The surface this binder covers belongs to a hydrogenase maturation protease from a Chloroflexaceae bacterium, one of the enzymes that trim a hydrogenase subunit during its assembly. It is a mixed surface: helices carry nonpolar side chains with acidic ones spaced among them, and the loops between offer exposed backbone that can take part in hydrogen bonds. All structures and binding outcomes here were computed, not measured, so every effect on binding is a prediction read from a model.

The target's sequence: MKLFIAPLVIGVGNALRGDDSAGLLVAQRLQARLPTLHIETASGEGVTLMELWAGAALVWVIDAVSSGAAVGTIHRLDVGTQRIPARFFHYSTHAFGVAEAIEMARVLGNLPPTMIVYGIEGRAYTMGAALSPEVAQAIDQVVVQIEAEITALNAAALTHGIDPA

The starting binder, a 69-residue miniprotein: DDDDDDDDAANGNYSRKLLRRLLAKQLVRNIELIEEYKKSDASEEEKEKQIKLIIRKINRIIKLLPLMQ

This is the structural model for those sequences.
């Protein structure tokens, strides 16, 4: 598929910590399905995230979350219309993480005009833990959903040029 | 540290003051990481590499902090 839009997908997580790899695995599988897609990976440290998305118009961020919902629950958030609580994201060794980066970019006027956050509810985050089956299923679903969203936006851009307002 | 600001973060309410405070905590953590690398068993070459990366991050944070006043 030839892209007439410039999507950026950022997978957030730690490959060595079980369900904390969810965002990284979504990004990896999207890259395999859409080889020309711009994909970045990150630890979730907020200053680095702001640098990765600087100047992008259309961004997806995928991370593991711990919100109290059932394991494998998929949360889709449009951050152009809402703010995300810091406790939404599973684990932050960073005082300034994903939620803080989004809110700082909003305050500075630098937030991408379109940013979608996918949160995948996880269970096991210990070093060396296996991926939970519920999370593996959620990863498959998020990959399909993001590809569908990119495809639909790309088709709309082709039909109407780049959505002229 | 203002307890009202901590409650605001938990509820998704981020002021400029709160964002500045959280970013400053990240700065302090990066300074501490430099000392940890200096004391570590890593090779001098690896220490220099990692400390350079941390200093770059510190410099970026220092540029951002005044914007959150």
């Amino acid at each position: 598929m030839k892209l007439f839009i410039a999507p950026l997908v950022i997978g957030v997580g730690n490959a060595l910590r079980g369900d904390d790899s969810a965002g990284l695995l979504v990004a990896q599988r999207l890259q395999a399905r859409l080889p020309t897609l711009h994909i970045e990976t990150a630890s979730g440290e907020g200053v680095t995230l702001m640098e990765l998305w600087a100047g992008a118009a259309l961004v997806w961020v995928i991370d593991a979350v711990s919100s109290g919902a059932a394991v494998g629950t998929i949360h889709r958030l449009d951050v152009g219309t809402q703010r995300i609580p810091a406790r939404f994201f599973h684990y932050s060794t960073h005082a300034f993480g994903v939620a803080e980066a989004i809110e700082m970019a909003r305050v500075l006027g630098n937030l991408p005009p379109t940013m979608i956050v996918y949160g995948i509810e996880g269970r096991a985050y210990t070093m060396g833990a296996a991926l939970s089956p519920e999370v593996a299923q959620a990863i498959d679903q998020v990959v399909v959903q993001i590809e569908a969203e990119i495809t639909a936006l790309n088709a709309a851009a082709l039909t109407h040029g780049i959505d002229p307002a | 540290d203002d307890d009202d600001d901590d409650d605001d973060a938990a509820n998704g309410n981020y002021s400029r003051k709160l964002l500045r405070r959280l970013l400053a905590k990240q700065l302090v953590r990066n300074i501490e990481l430099i000392e940890e690398y200096k004391k570590s068993d890593a090779s001098e070459e690896e220490k220099e590499k990692q400390i350079k990366l941390i200093i770059r991050k510190i410099n970026r944070i220092i540029k951002l902090l005044p914007l959150m006043q």

On the target, the patch is built from helix residues V47, T48 and E51, then A86 and R87, then A99, E100, E103, M104, V107 and L108. Loops add E45, the stretch from R83 to P85, and T93 to F96. In the starting model, the binder met this patch mainly with its second and third helices. Its L19, L22 and L23 lay along the target's E100, M104 and F96, its L67 and M68 reached L108, and its K57 and R60 paired with the acids E45 and E51. The binder's Y14, in the loop before helix 2, hydrogen-bonded to E100 and to the backbone of A86.

The first candidate carried the substitution R16->W in the binder's helix 2, and the model rated it far less likely to bind. R16 had rested against the target's V107. With tryptophan there, the model gave no dependable placement, so no new contacts could be read. One contact with a valine does not explain so large a drop. The working design stayed as it was.

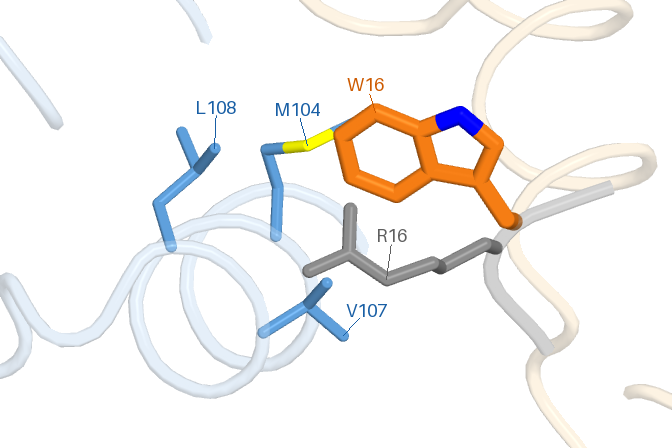
The substitution R16->W near the target's M104, V107 and L108, with the old side chain in gray, the new one in orange and the target's residues in blue. In every panel, a dashed line is a polar contact in that particular model; the description keeps to bonds found in a majority of the models.

The next candidate placed an acid at the same position, R16->E. Predicted affinity again fell a long way. The arginine's contact with the target's V107 was once more the only one on record, and the glutamate variant had no trustworthy pose to compare with it. Since a bulky nonpolar residue and a negatively charged one both failed in the model, the contacts give no simple reason. R16 was kept.

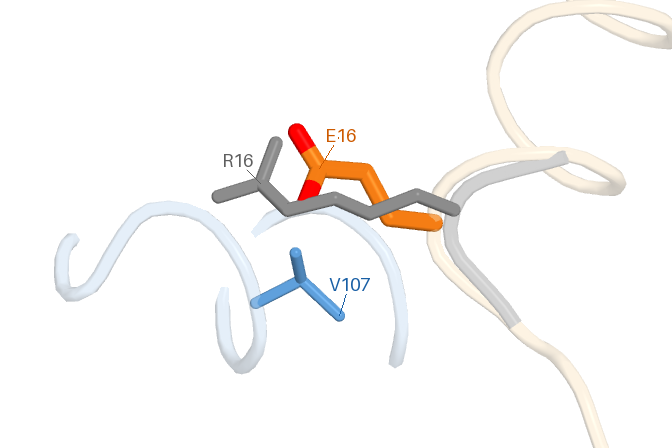
The substitution R16->E beside the target's V107.

Two substitutions came together in the following candidate, Y14->F in the loop and K25->Y in helix 2. The modelled interface deteriorated severely. Y14 had hydrogen-bonded to the target's E100 and to the backbone of A86, while K25 had lain against A95. Phenylalanine lacks tyrosine's hydroxyl and cannot make those side-chain hydrogen bonds, which may have contributed. The pose was unreliable, however, and the two changes cannot be separated. Neither was carried forward.

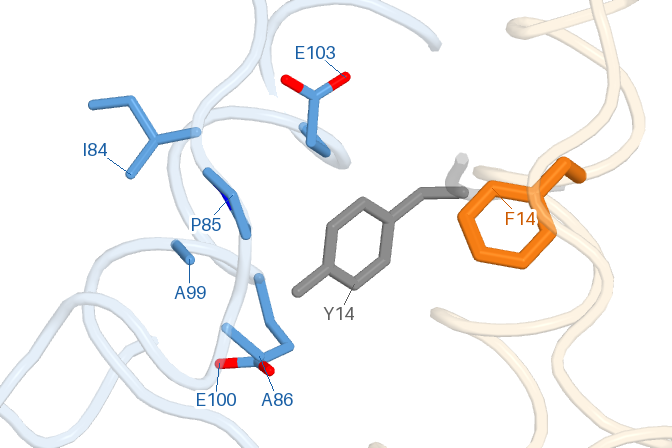
The substitution Y14->F, laid onto the earlier design's pose, among the target's I84, P85, A86, A99, E100 and E103.

Next came L22->K in helix 2, which by the model was more likely to bind. The leucine had rested against the target's E100, an acid. Lysine kept that contact and added a salt bridge, although Y14 lost its own hydrogen bond to E100. Opposite charges probably suited this spot better than a nonpolar side chain facing an acid. K22 became part of the working design.

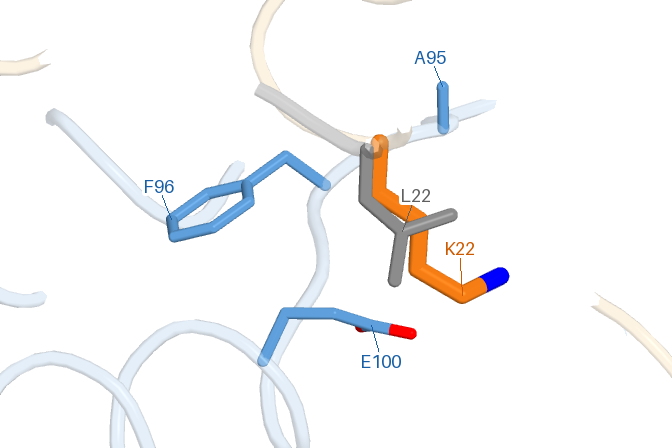
The substitution L22->K facing the target's A95, F96 and E100.

In helix 3, the substitution L67->Y gave a candidate with reduced predicted binding. Both the leucine and the tyrosine lay against the target's L108, so the listed contact did not change. Tyrosine is larger and more polar, and may simply be a poorer partner for a leucine. The working design kept L67.

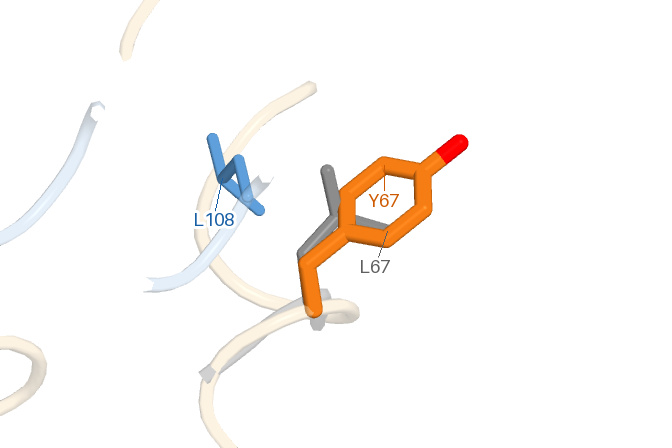
The substitution L67->Y next to the target's L108.

The loop position returned with Y14->K, and predicted affinity fell sharply. In the working design, Y14 lay against the target's A99, E100 and E103. A positive charge near two acids might look promising, yet the model found no dependable placement for this variant. Charge alone apparently could not replace the broad aromatic side chain. Y14 remained.

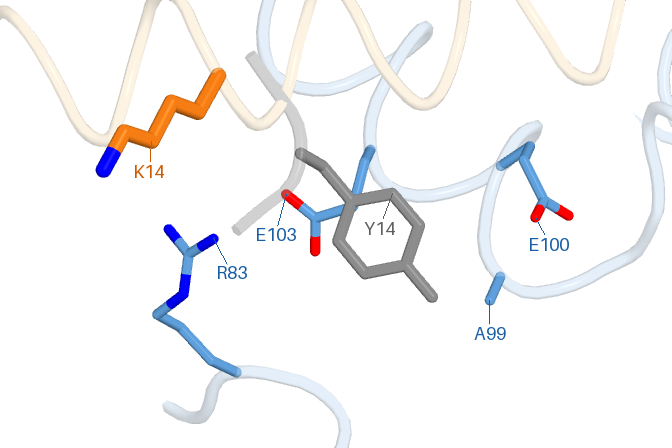
The substitution Y14->K, laid onto the earlier design's pose, near the target's R83, A99, E100 and E103.

The substitution R29->Q, further along helix 2, produced a candidate with improved predicted binding. The arginine side chain had hydrogen-bonded to the backbone of the target's T93. Glutamine kept that bond, added another to the backbone of A95, and settled against A95 as well. Elsewhere, the binder's Q26 now touched E45. A polar, uncharged side chain seems well suited to exposed loop backbone. Q29 joined the working design.

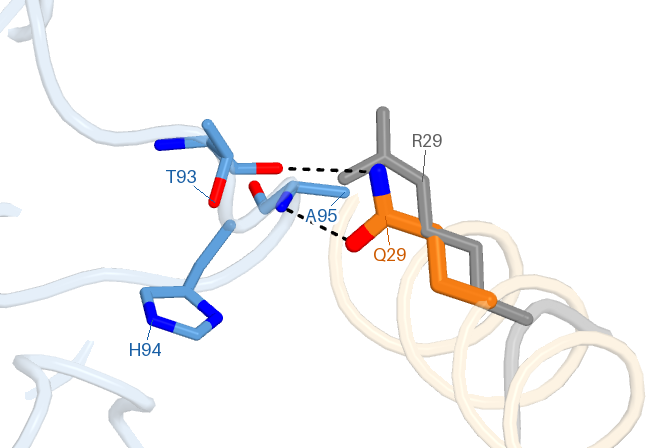
The substitution R29->Q along the target's T93, H94 and A95.

Two helix 2 positions changed together in the next candidate, K22->V and Q29->S, which the model judged far less likely to bind. K22 had its salt bridge with the target's E100, and Q29 its hydrogen bonds to the backbone of T93 and A95. Valine cannot form a salt bridge, and serine is much shorter than glutamine, so either loss could have mattered. With no reliable pose and no separate test of the pair, the blame cannot be divided. The working design was unchanged.

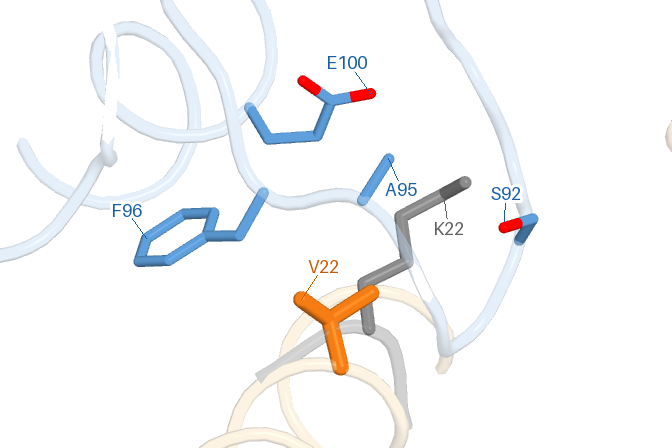
The substitution K22->V by the target's S92, A95, F96 and E100.

K57->A, in helix 3, was the next substitution, and the modelled interface improved. By this stage K57 only came near the target's E45 and T48, without the salt bridge to E45 seen at the start. Alanine sat equally lightly near E45, V47 and T48. Meanwhile, the binder's R56 gained a salt bridge with E51. That new charge pair may account for the gain, since the alanine itself added little. A57 was carried forward.

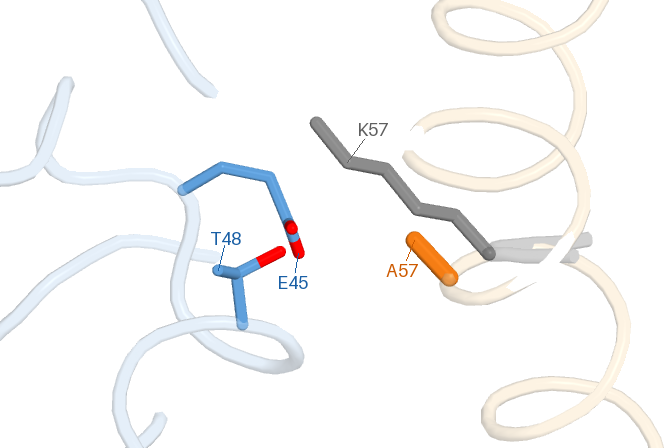
The substitution K57->A near the target's E45 and T48.

Also in helix 3, the candidate with R60->I showed essentially unchanged predicted binding. R60 had lain against the target's V47 and E51 and formed a salt bridge with E51. Isoleucine kept only the contact with V47. A nonpolar side chain suits valine, which may have offset the lost charge pair. With no gain, R60 stayed in the working design.

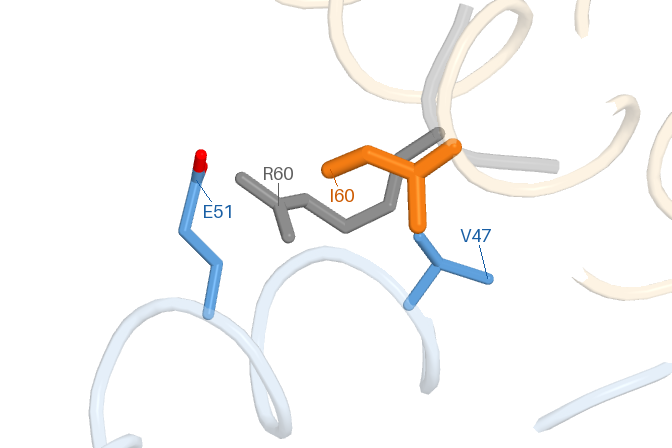
The substitution R60->I beside the target's V47 and E51.

The same change then reappeared with a partner, as L18->Y plus R60->I, and this candidate was more likely to bind, by the model. L18, in helix 2, had made no lasting contact with the target, whereas Y18 lay against E100 and hydrogen-bonded to it. I60 again kept V47 and gave up E51. Around them, Y14 gained a hydrogen bond to the backbone of I84 but moved off E100, K22 exchanged its salt bridge with E100 for contact with A95, and the binder's L64 left V47. Because R60->I alone had made no difference, the gain probably depended on Y18, either by itself or in combination. Tyrosine can offer an acid both a ring and a hydroxyl. Both substitutions entered the working design.

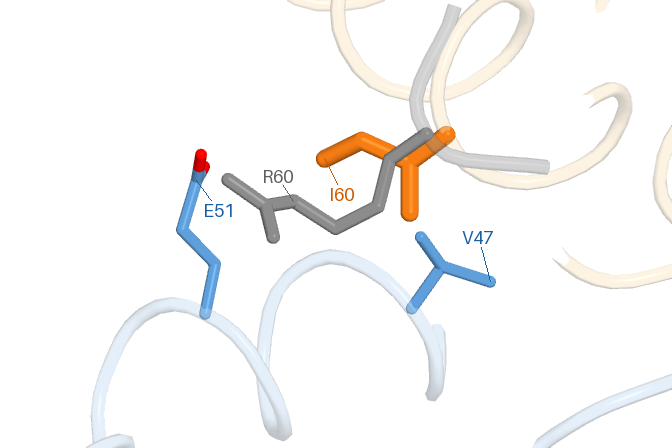
The substitution R60->I, made together with L18->Y, beside the target's V47 and E51.

In the binder's first helix, A10->Y gave a candidate with lower predicted affinity. A10 had only come close to the target's P85, A86 and R87, and the much larger tyrosine was near A86 alone. It therefore brought bulk without any firm new contact, a plausible but incomplete reason for the loss. A10 was retained.

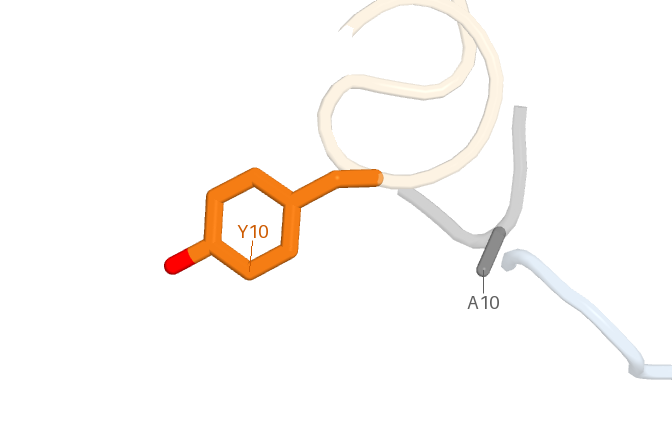
The substitution A10->Y, with the old binder laid onto the new pose and no target residue close enough to be drawn.

N30->F, in helix 2, left predicted binding about where it was. N30 had been only loosely near the target's E45. Phenylalanine lay directly against that residue, but the binder's Q26 lost its own contact there. One contact seems to have replaced another, and the nonpolar ring had no evident advantage beside an acid. The working design kept N30.

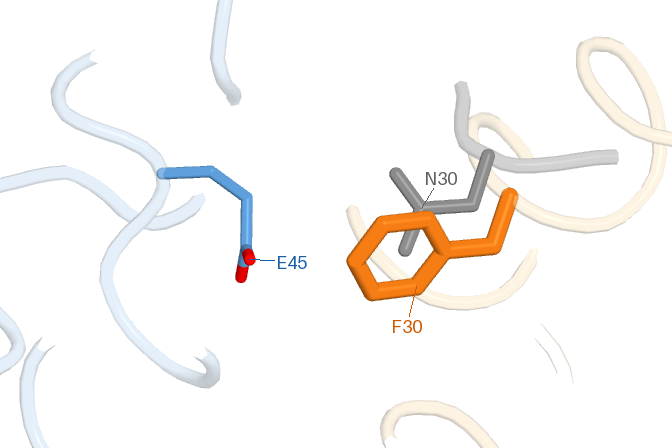
The substitution N30->F at the target's E45.

The next candidate restored the starting residue at position 22, K22->L, and predicted binding was reduced. K22 had been touching the target's A95 and E100, and L22 touched only E100. The neighbouring Y18 also lost both its hydrogen bond to E100 and its contact with that side chain. This disturbance around E100 is the likeliest reason in the contacts. K22 stayed.

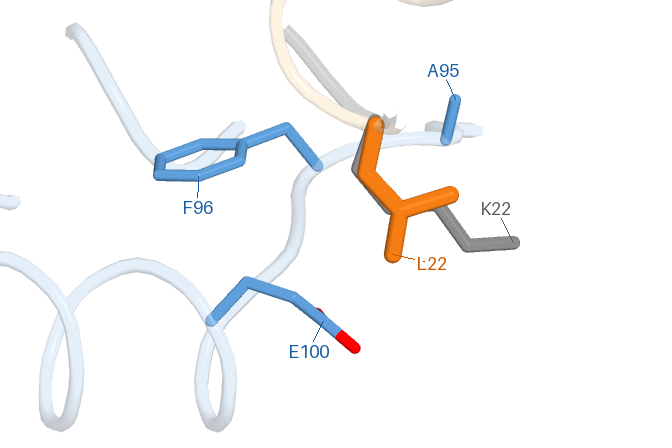
The substitution K22->L by the target's A95, F96 and E100.

With Y14->Q, the loop position changed again, and the candidate was less likely to bind, by the model. Y14 had hydrogen-bonded to the backbone of the target's I84 and A86 and rested against A86 and E103. Glutamine held no lasting contact with the target, and a backbone-to-backbone hydrogen bond between the binder's A9 and the target's A86 disappeared too. Glutamine is polar but has no aromatic ring, and that may be what was missed. The working design kept its tyrosine.

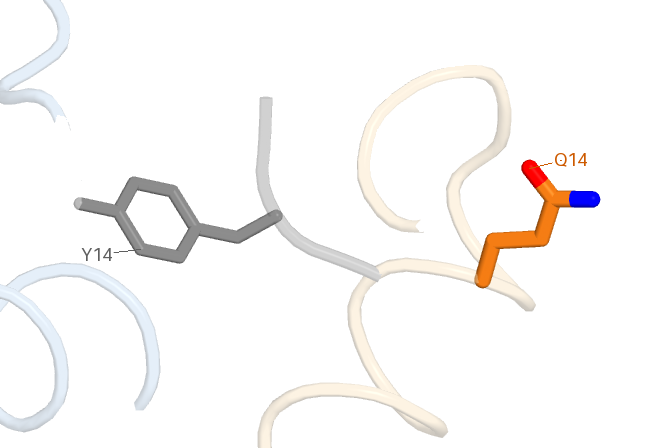
The substitution Y14->Q, with the old binder laid onto the new pose and no target residue close enough to be drawn.

Position 10 was revisited with A10->M, which had no clear effect on predicted affinity. Methionine lay against the target's A86 and R87, where alanine had merely been nearby, and the backbone of residue 10 formed a hydrogen bond to R87. Why these added contacts brought no predicted gain is not apparent from the model. A10 was kept.

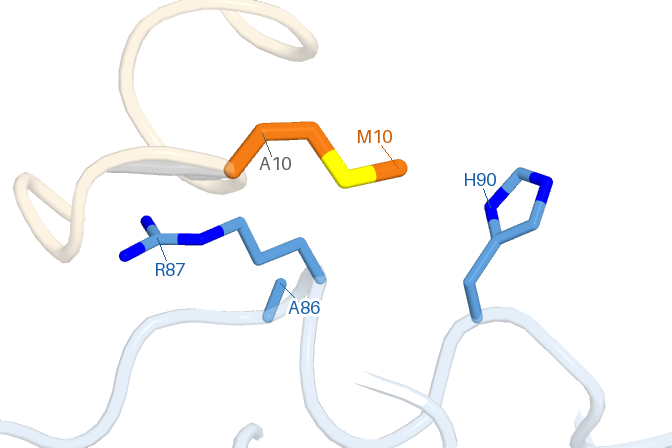
The substitution A10->M near the target's A86, R87 and H90.

Another candidate tested helix 2 with K22->M, and its predicted binding matched that of the working design. Methionine kept the lysine's contacts with the target's A95 and E100 and also reached F96, while the binder's K25 now lay against A95. A long, flexible nonpolar side chain could apparently stand in for lysine once the salt bridge to E100 was gone. K22 nevertheless remained.

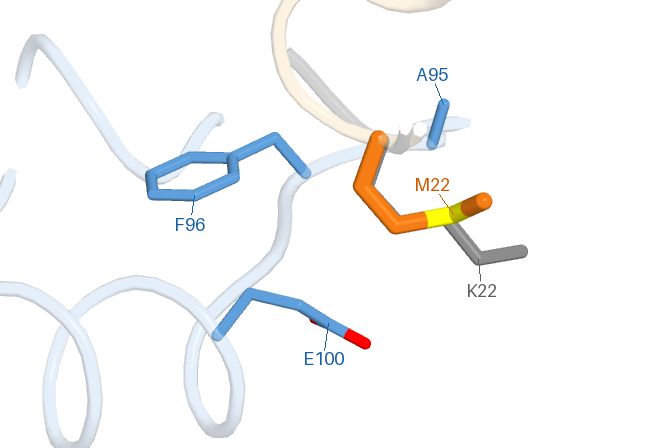
The substitution K22->M among the target's A95, F96 and E100.

Position 22 then received an acid, K22->D, and the modelled interface deteriorated greatly. Aspartate still touched the target's E100, but now set one negative charge close to another. Y18 lost its hydrogen bond and its contact with E100, and the backbone bond between the binder's A9 and the target's A86 was lost as well. Repulsion between like charges is the likely cause. K22 was kept.

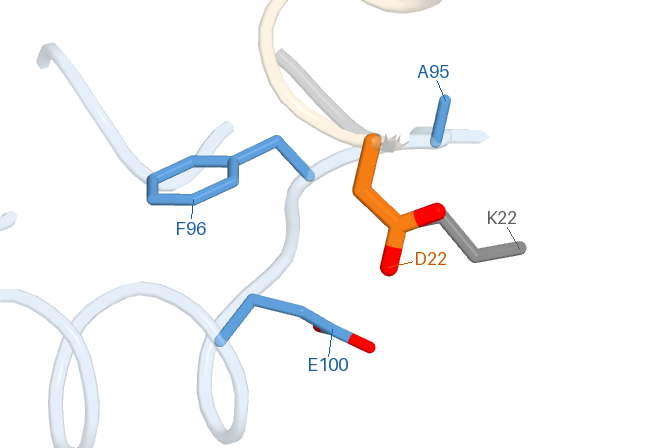
The substitution K22->D facing the target's A95, F96 and E100.

L19->R, also in helix 2, gave a candidate with far lower predicted affinity. L19 had lain against the target's E100, E103 and M104. Arginine might have been expected to favor the two acids, but the model offered no dependable pose. A charged side chain is a poor match for M104, which may have outweighed any attraction. L19 stayed in the working design.

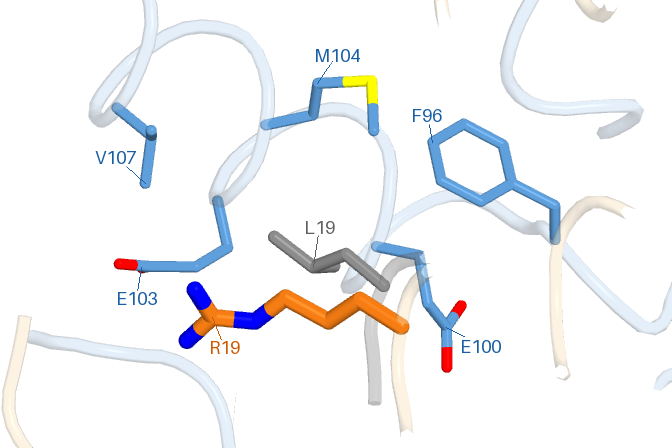
The substitution L19->R, laid onto the earlier design's pose, near the target's F96, E100, E103, M104 and V107.

The best design overall was therefore the one formed when L18->Y and R60->I joined L22->K, R29->Q and K57->A. The model rated it far more likely to bind than the starting design, and its predicted interface was well defined.

The best design's sequence: DDDDDDDDAANGNYSRKYLRRKLAKQLVQNIELIEEYKKSDASEEEKEKQIKLIIRAINIIIKLLPLMQ

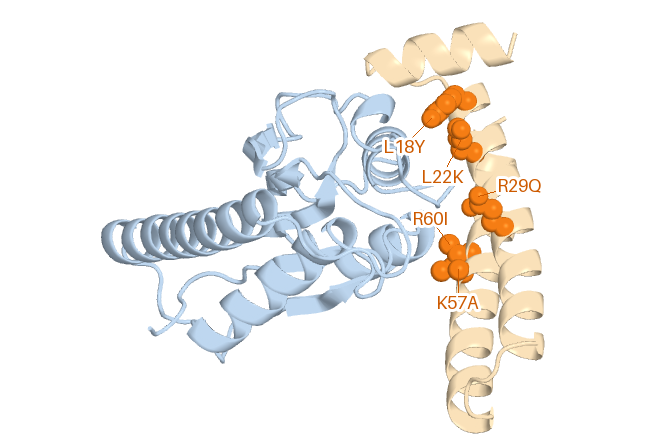
The whole complex, with the target in pale blue, the binder in pale orange and the side chains that differ from the start as orange spheres.

Taken together, the predictions favor a binder that treats this target as a nonpolar strip edged with acids and open loop backbone. Helix 2 carried much of the modelled interface. Leucine was favored at position 19, against the target's M104 and its neighboring acids, and arginine there was strongly disfavored. At position 22, beside E100, lysine was the better choice over leucine, methionine did equally well in the later design, and aspartate was to be avoided. Tyrosine at position 18 also appeared to suit E100, though it was only tried alongside R60->I. Glutamine at position 29 served the backbone of T93 and A95 better than arginine did. Arginine was best left at position 16, for reasons the contacts do not show.

In the loop, Y14 should be preserved: lysine and glutamine each reduced predicted binding, and phenylalanine did so in a candidate that also changed K25. In helix 3, leucine at position 67 suited L108 better than tyrosine, and alanine was preferred to lysine at position 57. Position 60 accepted arginine or isoleucine about equally when changed alone, so a charge pair with E51 and a nonpolar contact with V47 both seem workable there. At the edges, position 10 tolerated methionine but not tyrosine, and phenylalanine at position 30 brought no benefit.

What the predictions advise against is negative charge facing E100, charge in place of the leucine near M104, and the loss of the loop tyrosine. They also suggest that an added contact is not always an added gain. Whether any of these designs binds the real protein remains unknown.